Interviewer: How does a nanobody grip a surface where aromatic and aliphatic side chains lie among charges and exposed backbone? That is the problem at this site on the endoribonuclease YbeY, from Gammaproteobacteria.

The target is: MASIDLDLQVATNYTGVPSNAEFKAWSLAALMATDKHFELTIRVVDTPEIQELNANYRDKDKPTNVLSFPFEAPEHIELDLLGDLIICAQVVNAEAKEQNKDEKSHWAHMTVHGVLHLLGYDHIDDIEADEMEGLEIKILHELGYANPYSQEAN

The starting binder is: DVQLQESGGGSVQAGGSLTLSCTASGLVDKILYSGWYRQAPGKERELIATISLLGSTSYKDSVQGRFIITRDNTGDNTKSTVTLQMNRLKPEDTAVYYCNTKIAGEPGGTWGQGTRVTVSS

Backbone model:
Amino acid sequence: MASIDLDLQVATNYTGVPSNAEFKAWSLAALMATDKHFELTIRVVDTPEIQELNANYRDKDKPTNVLSFPFEAPEHIELDLLGDLIICAQVVNAEAKEQNKDEKSHWAHMTVHGVLHLLGYDHIDDIEADEMEGLEIKILHELGYANPYSQEAN
Amino acid sequence: DVQLQESGGGSVQAGGSLTLSCTASGLVDKILYSGWYRQAPGKERELIATISLLGSTSYKDSVQGRFIITRDNTGDNTKSTVTLQMNRLKPEDTAVYYCNTKIAGEPGGTWGQGTRVTVSS
């Protein structure tokens, strides 16, 4: 069974931030394919902080929903540090409203998405995107959440 | 450009303590993570401790509980100092210790020049 030591840093006054237990459960669900212990930090922030981080680390001076910073160890090194997630409360909640999604399910999706990035899932081409989205759908369904890509009615 | 300045090495008897420091200047707001590596004579360089952007730490099993990595950013965020507190040192900790700092958008990290630590029995 996978396990996580989660450090949750709440750097926002937004009252709808999920609990430590919720973030931990969502993160653990994304680790189902592994049998390791990981350390994970999730920091929940307001728009100014994530915009500054996005500018400094991604060269994009605008807000975003999630930033993922995986630890990339050299070969032959086993460390239990997964990496860092930064999640913007205002962006996540605005997206949930715009997309007519339940707030809690959107937080869960952003967390699972971020953890999969930390595990080395990416990406960028269509095949890798399909694989990652398929895994997200499966994980969220097992957590009791609907498909975040809205495909059930078809 | 980022410049690293290491300090704090030396000789100590088994059971003793040493503190290593690694100060980065330039590009402090683009640092992703920092770490300490060591290389004993005739061995490959190994990663022993890391600290991430948000302060998450990780340690190699052989130093867990004895070594503590911390980071302090000073000088109005123009300098970042990473410290390795090494306690209950053993002869097998004898090595050259290197700090490494990963900068966003650059391949590889920046290495310090190395700091010798000798632990005698």

Designer: It has to cover the oily groups while satisfying any polar ones it buries. All structures and binding outcomes here are computed, not measured. Mutations are always in the binder, and numbering runs sequentially along each chain rather than following an antibody scheme. Each variant faces the incumbent, the best design so far.

Interviewer: Does mutating aspartate 29 to asparagine and serine 56 to glycine leave binding intact?

Designer: Yes, and predicted binding improves. In CDR1, Asn29 keeps a backbone hydrogen bond to target Tyr57 and adds packing and a hydrogen bond with target Asn56. In CDR2, Gly56 gives up serine's bond to target Thr41. The neutral amide may suit the target's helix better, but neither mutation is tested alone. Both carry forward.

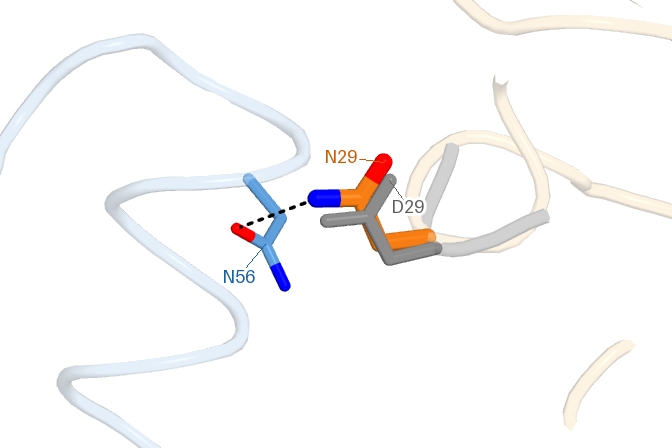
Aspartate 29 to asparagine beside target Asn56, with the old side chain gray, the new one orange and the target blue. Only one of the repeated predictions is pictured each time, with dashes for its possible hydrogen bonds; some don't hold up in repeat predictions, and the text doesn't count them.

Interviewer: If we swap asparagine 29 to tyrosine and leucine 54 to lysine, does the binder hold on differently?

Designer: Yes, its modelled hold is far weaker, and the pose changes. Tyr29 loses the contacts with target Asn56. In CDR2, Leu54 lies against target Thr41, Arg43, Asp84 and Ile86, its backbone bonding to Gln9 and Asp84; lysine instead meets target Glu52. A positive charge may be unwelcome near that arginine.

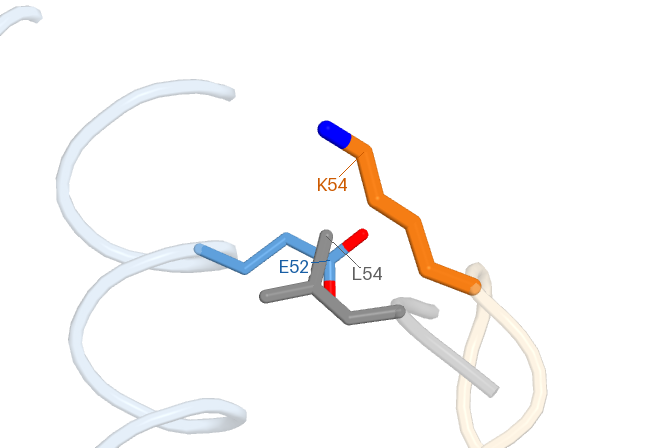
Leucine 54 to lysine near target Glu52, with the old binder laid onto the new pose.

Interviewer: Can tyrosine 33 to serine with leucine 54 to tyrosine out-bind the incumbent?

Designer: No, it is predicted to fall far short. Ser33 still touches target Phe71 but loses the bond to the Glu72 backbone, and binder Thr50 and Ser58 leave target Leu79. Tyr54 retains leucine's contacts, so I suspect the missing ring at 33, without clearing the other mutation.

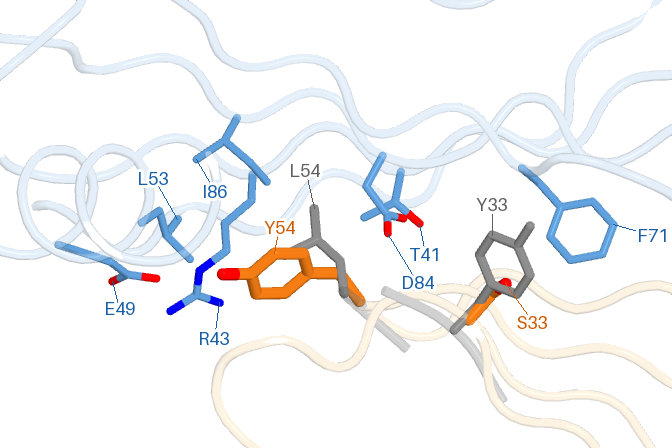
Leucine 54 to tyrosine and tyrosine 33 to serine, with target Arg43, Phe71, Asp84 and Ile86.

Interviewer: What would you anticipate from leucine 32 to phenylalanine plus tyrosine 33 to leucine?

Designer: A decline in predicted binding. Leu32 spans target Tyr57 and Phe69, whereas phenylalanine reaches only Phe69. Leu33 rests against target Phe71 and Glu72 but lacks tyrosine's hydrogen bond. Being hydrophobic seems insufficient here.

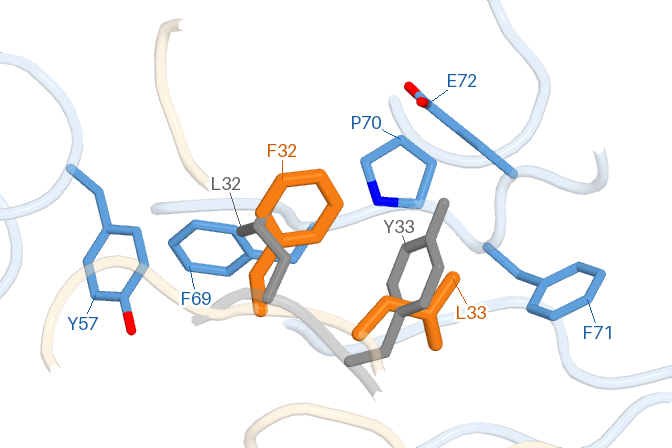
Tyrosine 33 to leucine and leucine 32 to phenylalanine, with target Tyr57, Phe69, Phe71 and Glu72.

Interviewer: Would lysine 30 to arginine with glycine 105 to phenylalanine outcompete the incumbent?

Designer: Plausibly yes, the prediction says. Arg30 keeps the bond to target Asn56's backbone but loses lysine's salt bridge to Asp59. In CDR3, where glycine makes no lasting contact, Phe105 covers target Tyr57, Arg58 and Asp59. That added surface is the likelier cause, though the pair is not separated. Both are kept.

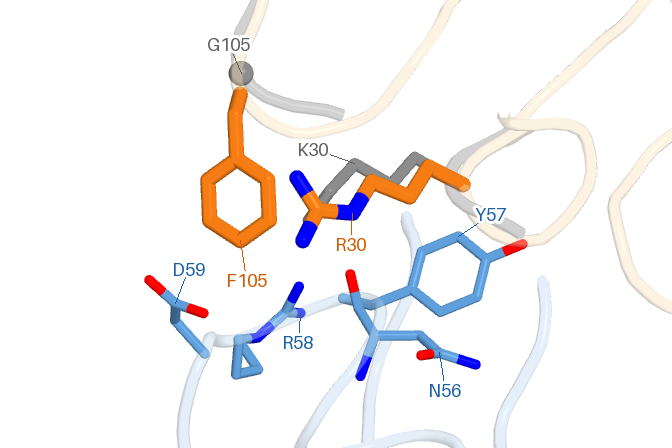
Lysine 30 to arginine and glycine 105 to phenylalanine, with target Asn56, Tyr57, Arg58 and Asp59.

Interviewer: Do valine 28 to isoleucine and serine 58 to glycine improve complementarity?

Designer: Yes, computed binding improves, and both join the incumbent. Ile28 only grazes target Tyr57, while Gly58 gives up serine's bonds to target Asp80 and most of its contact with Leu79. Binder framework Leu47 picks up contact with target Phe71, but the contacts don't clearly explain the gain.

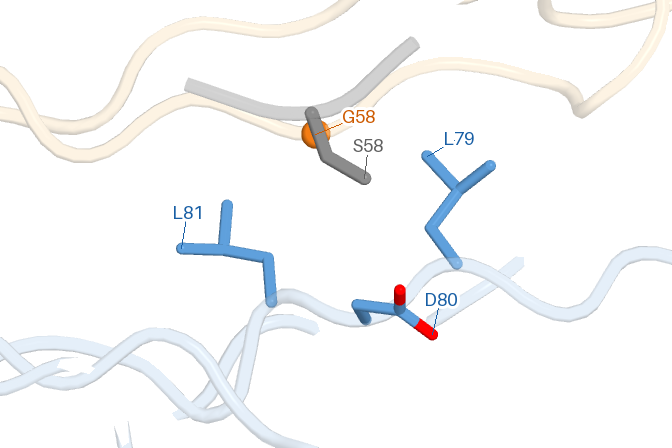
Serine 58 to glycine beside target Leu79, Asp80 and Leu81.

Interviewer: Is binding preserved with serine 52 to methionine and leucine 53 to isoleucine?

Designer: No, predicted binding is impaired. Ile53 keeps leucine's contacts. Met52 trades a hydrogen bond to target Asp84 for packing against Phe69, Phe71, Leu81 and Asp84. Binder Tyr33, which in this incumbent bonds to the backbone of target Phe69 and Phe71, loses both bonds, perhaps crowded by methionine.

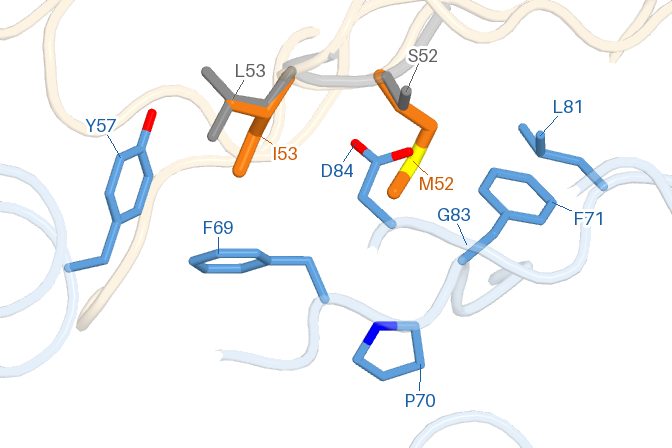
Leucine 53 to isoleucine and serine 52 to methionine, with target Tyr57, Phe69, Phe71 and Asp84.

Interviewer: Does the grip change with tyrosine 33 to phenylalanine and lysine 102 to tyrosine?

Designer: Yes, the modelled grip loosens. Lacking the hydroxyl, Phe33 loses those backbone bonds, along with packing against target Pro70, Phe71 and Leu81. Tyr102 merely brushes target Pro74. The hydroxyl may be what seats the ring.

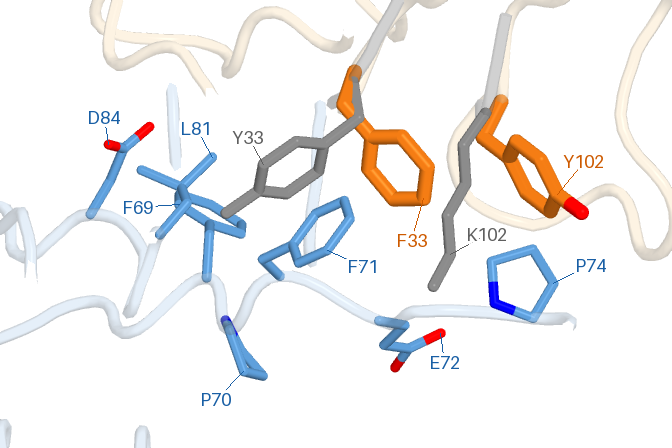
Tyrosine 33 to phenylalanine and lysine 102 to tyrosine, with target Phe69, Phe71, Glu72 and Pro74.

Interviewer: Can leucine 54 to asparagine with phenylalanine 105 to leucine beat the incumbent?

Designer: No, computed binding falls far short. No reliable pose emerges, so the new contacts are unknown. Disturbing binder Leu54 on the target's strands and Phe105 on its helix may weaken two anchors at once.

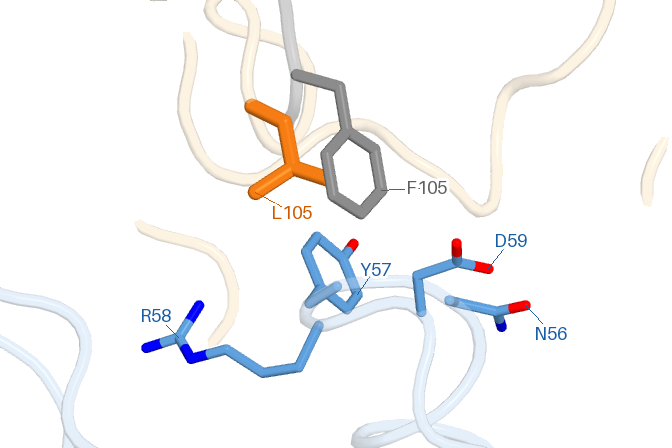
Phenylalanine 105 to leucine near target Tyr57, Arg58 and Asp59, with the variant laid onto the earlier pose.

Interviewer: What do you expect from leucine 32 to phenylalanine with serine 52 to proline?

Designer: A large predicted decline. This time Phe32 reaches both target Tyr57 and Phe69. Pro52 loses the bond to target Asp84, and binder Asn29 and Tyr33 each lose a hydrogen bond, despite new contacts elsewhere. As with methionine, removing serine's hydroxyl may leave that carboxylate short of a partner.

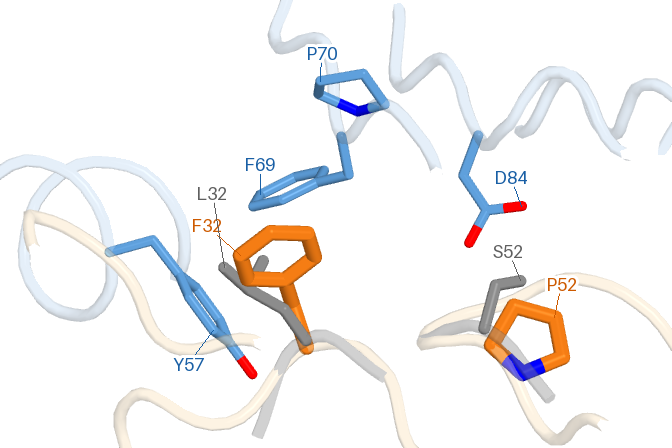
Leucine 32 to phenylalanine and serine 52 to proline, with target Tyr57, Phe69, Pro70 and Asp84.

Interviewer: Would leucine 54 to arginine with phenylalanine 105 to serine win a competition with the incumbent?

Designer: No, it is expected to lose badly, and its placement is too uncertain to read contacts from. Arginine would bring a like charge close to target Arg43, and serine probably cannot replace a ring against target Tyr57.

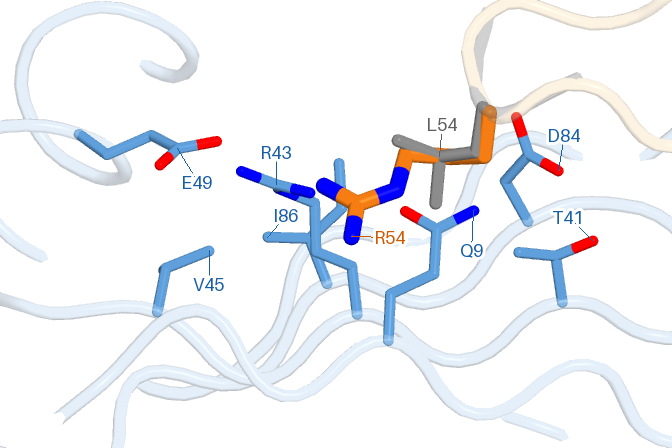
Leucine 54 to arginine near target Thr41, Arg43, Asp84 and Ile86, with the variant laid onto the earlier pose.

Interviewer: Do tyrosine 33 to alanine and glycine 58 to serine improve the fit?

Designer: No, predicted binding worsens greatly. Ala33 hardly reaches target Phe71, and binder Leu47 comes off target Phe71 and Leu79. Ser58 is as peripheral here as glycine, which points to the space tyrosine leaves empty.

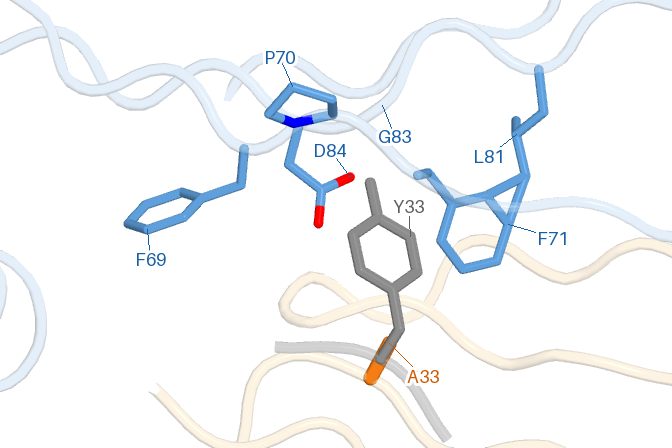
Tyrosine 33 to alanine, with target Phe69, Pro70, Phe71 and Leu81.

Interviewer: Does binding stay intact with isoleucine 31 to methionine and leucine 53 to phenylalanine?

Designer: No, modelled binding is severely impaired. Met31 loses the backbone bond to target Tyr57. Phe53 adds contacts with the target's Leu53 and Ile86, but binder Tyr33 exchanges its bonds to target Phe69 and Phe71 for Glu72. The larger ring may push its neighbours out of place.

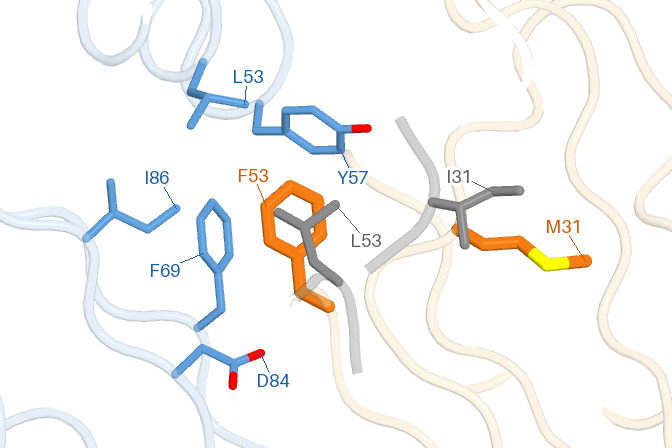
Leucine 53 to phenylalanine and isoleucine 31 to methionine, with target Leu53, Tyr57, Phe69 and Ile86.

Interviewer: With isoleucine 31 to valine and leucine 54 to serine, is the hold any different?

Designer: Yes, it is predicted to be much weaker. Val31 keeps its backbone bond, but Ser54 makes no lasting contact, the pose shifts, and binder Tyr33 loses its bonds. Serine seems too small and polar to stand in for leucine.

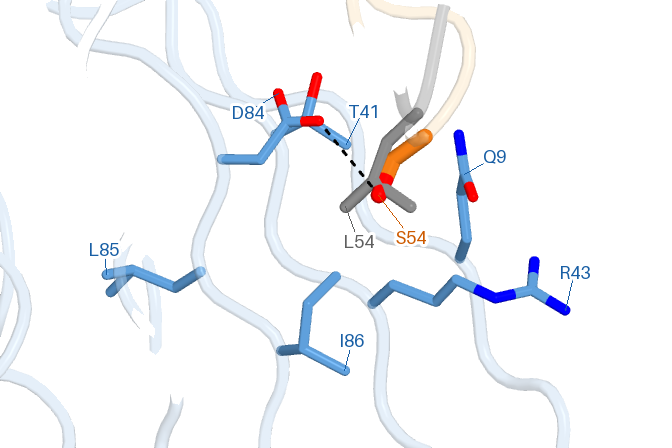
Leucine 54 to serine, with target Gln9, Thr41, Arg43, Asp84 and Ile86.

Interviewer: Can leucine 54 to glutamine with phenylalanine 105 to serine out-bind the incumbent?

Designer: No, computed binding falls far short, with no trustworthy pose. Both mutations replace hydrophobic side chains with polar ones, presumably sacrificing packing on the target's strands and helix.

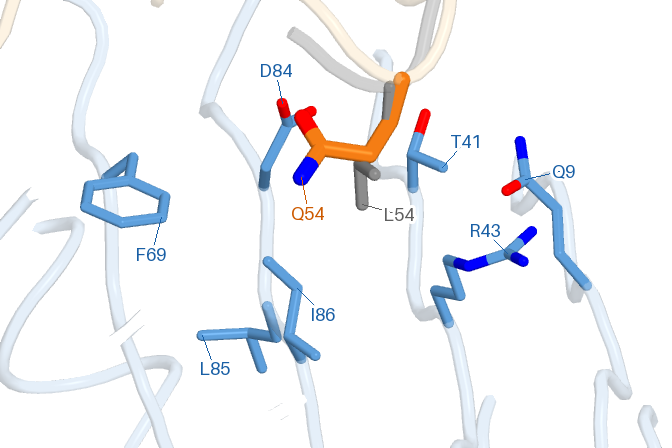
Leucine 54 to glutamine near target Thr41, Arg43, Asp84 and Ile86, with the variant laid onto the earlier pose.

Interviewer: Which design comes out best overall?

Designer: The one carrying Ile28, Asn29, Arg30, Gly56, Gly58 and Phe105. It is predicted to bind far better than the start, with a confidently modelled interface.

Its sequence is: DVQLQESGGGSVQAGGSLTLSCTASGLINRILYSGWYRQAPGKERELIATISLLGGTGYKDSVQGRFIITRDNTGDNTKSTVTLQMNRLKPEDTAVYYCNTKIAFEPGGTWGQGTRVTVSS

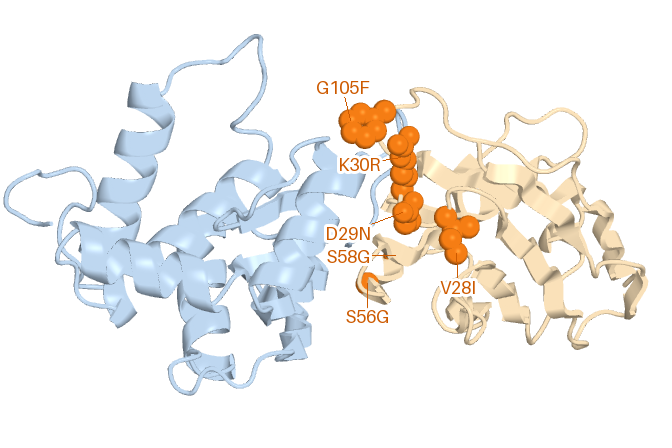
The final complex, with the target pale blue, the binder pale orange and the side chains that differ from the start as orange spheres.

Interviewer: What does this target want from a binder?

Designer: Along the target's helix, the predictions favor a neutral amide at binder position 29 and an aromatic ring at 105. They favor leucines at 32 and 53 across target Tyr57 and Phe69, tyrosine at 33 for both ring and hydroxyl, a small hydrogen bond donor at 52 for target Asp84, and leucine at 54 on the strands. Framework Leu47 covers the target's hydrophobic loop.

The mutations come in pairs, so individual roles remain inferences. Still, the predictions argue against polar or charged residues at 54, replacing Tyr33, and extra bulk at 52 or 53 that gains packing at the expense of hydrogen bonds.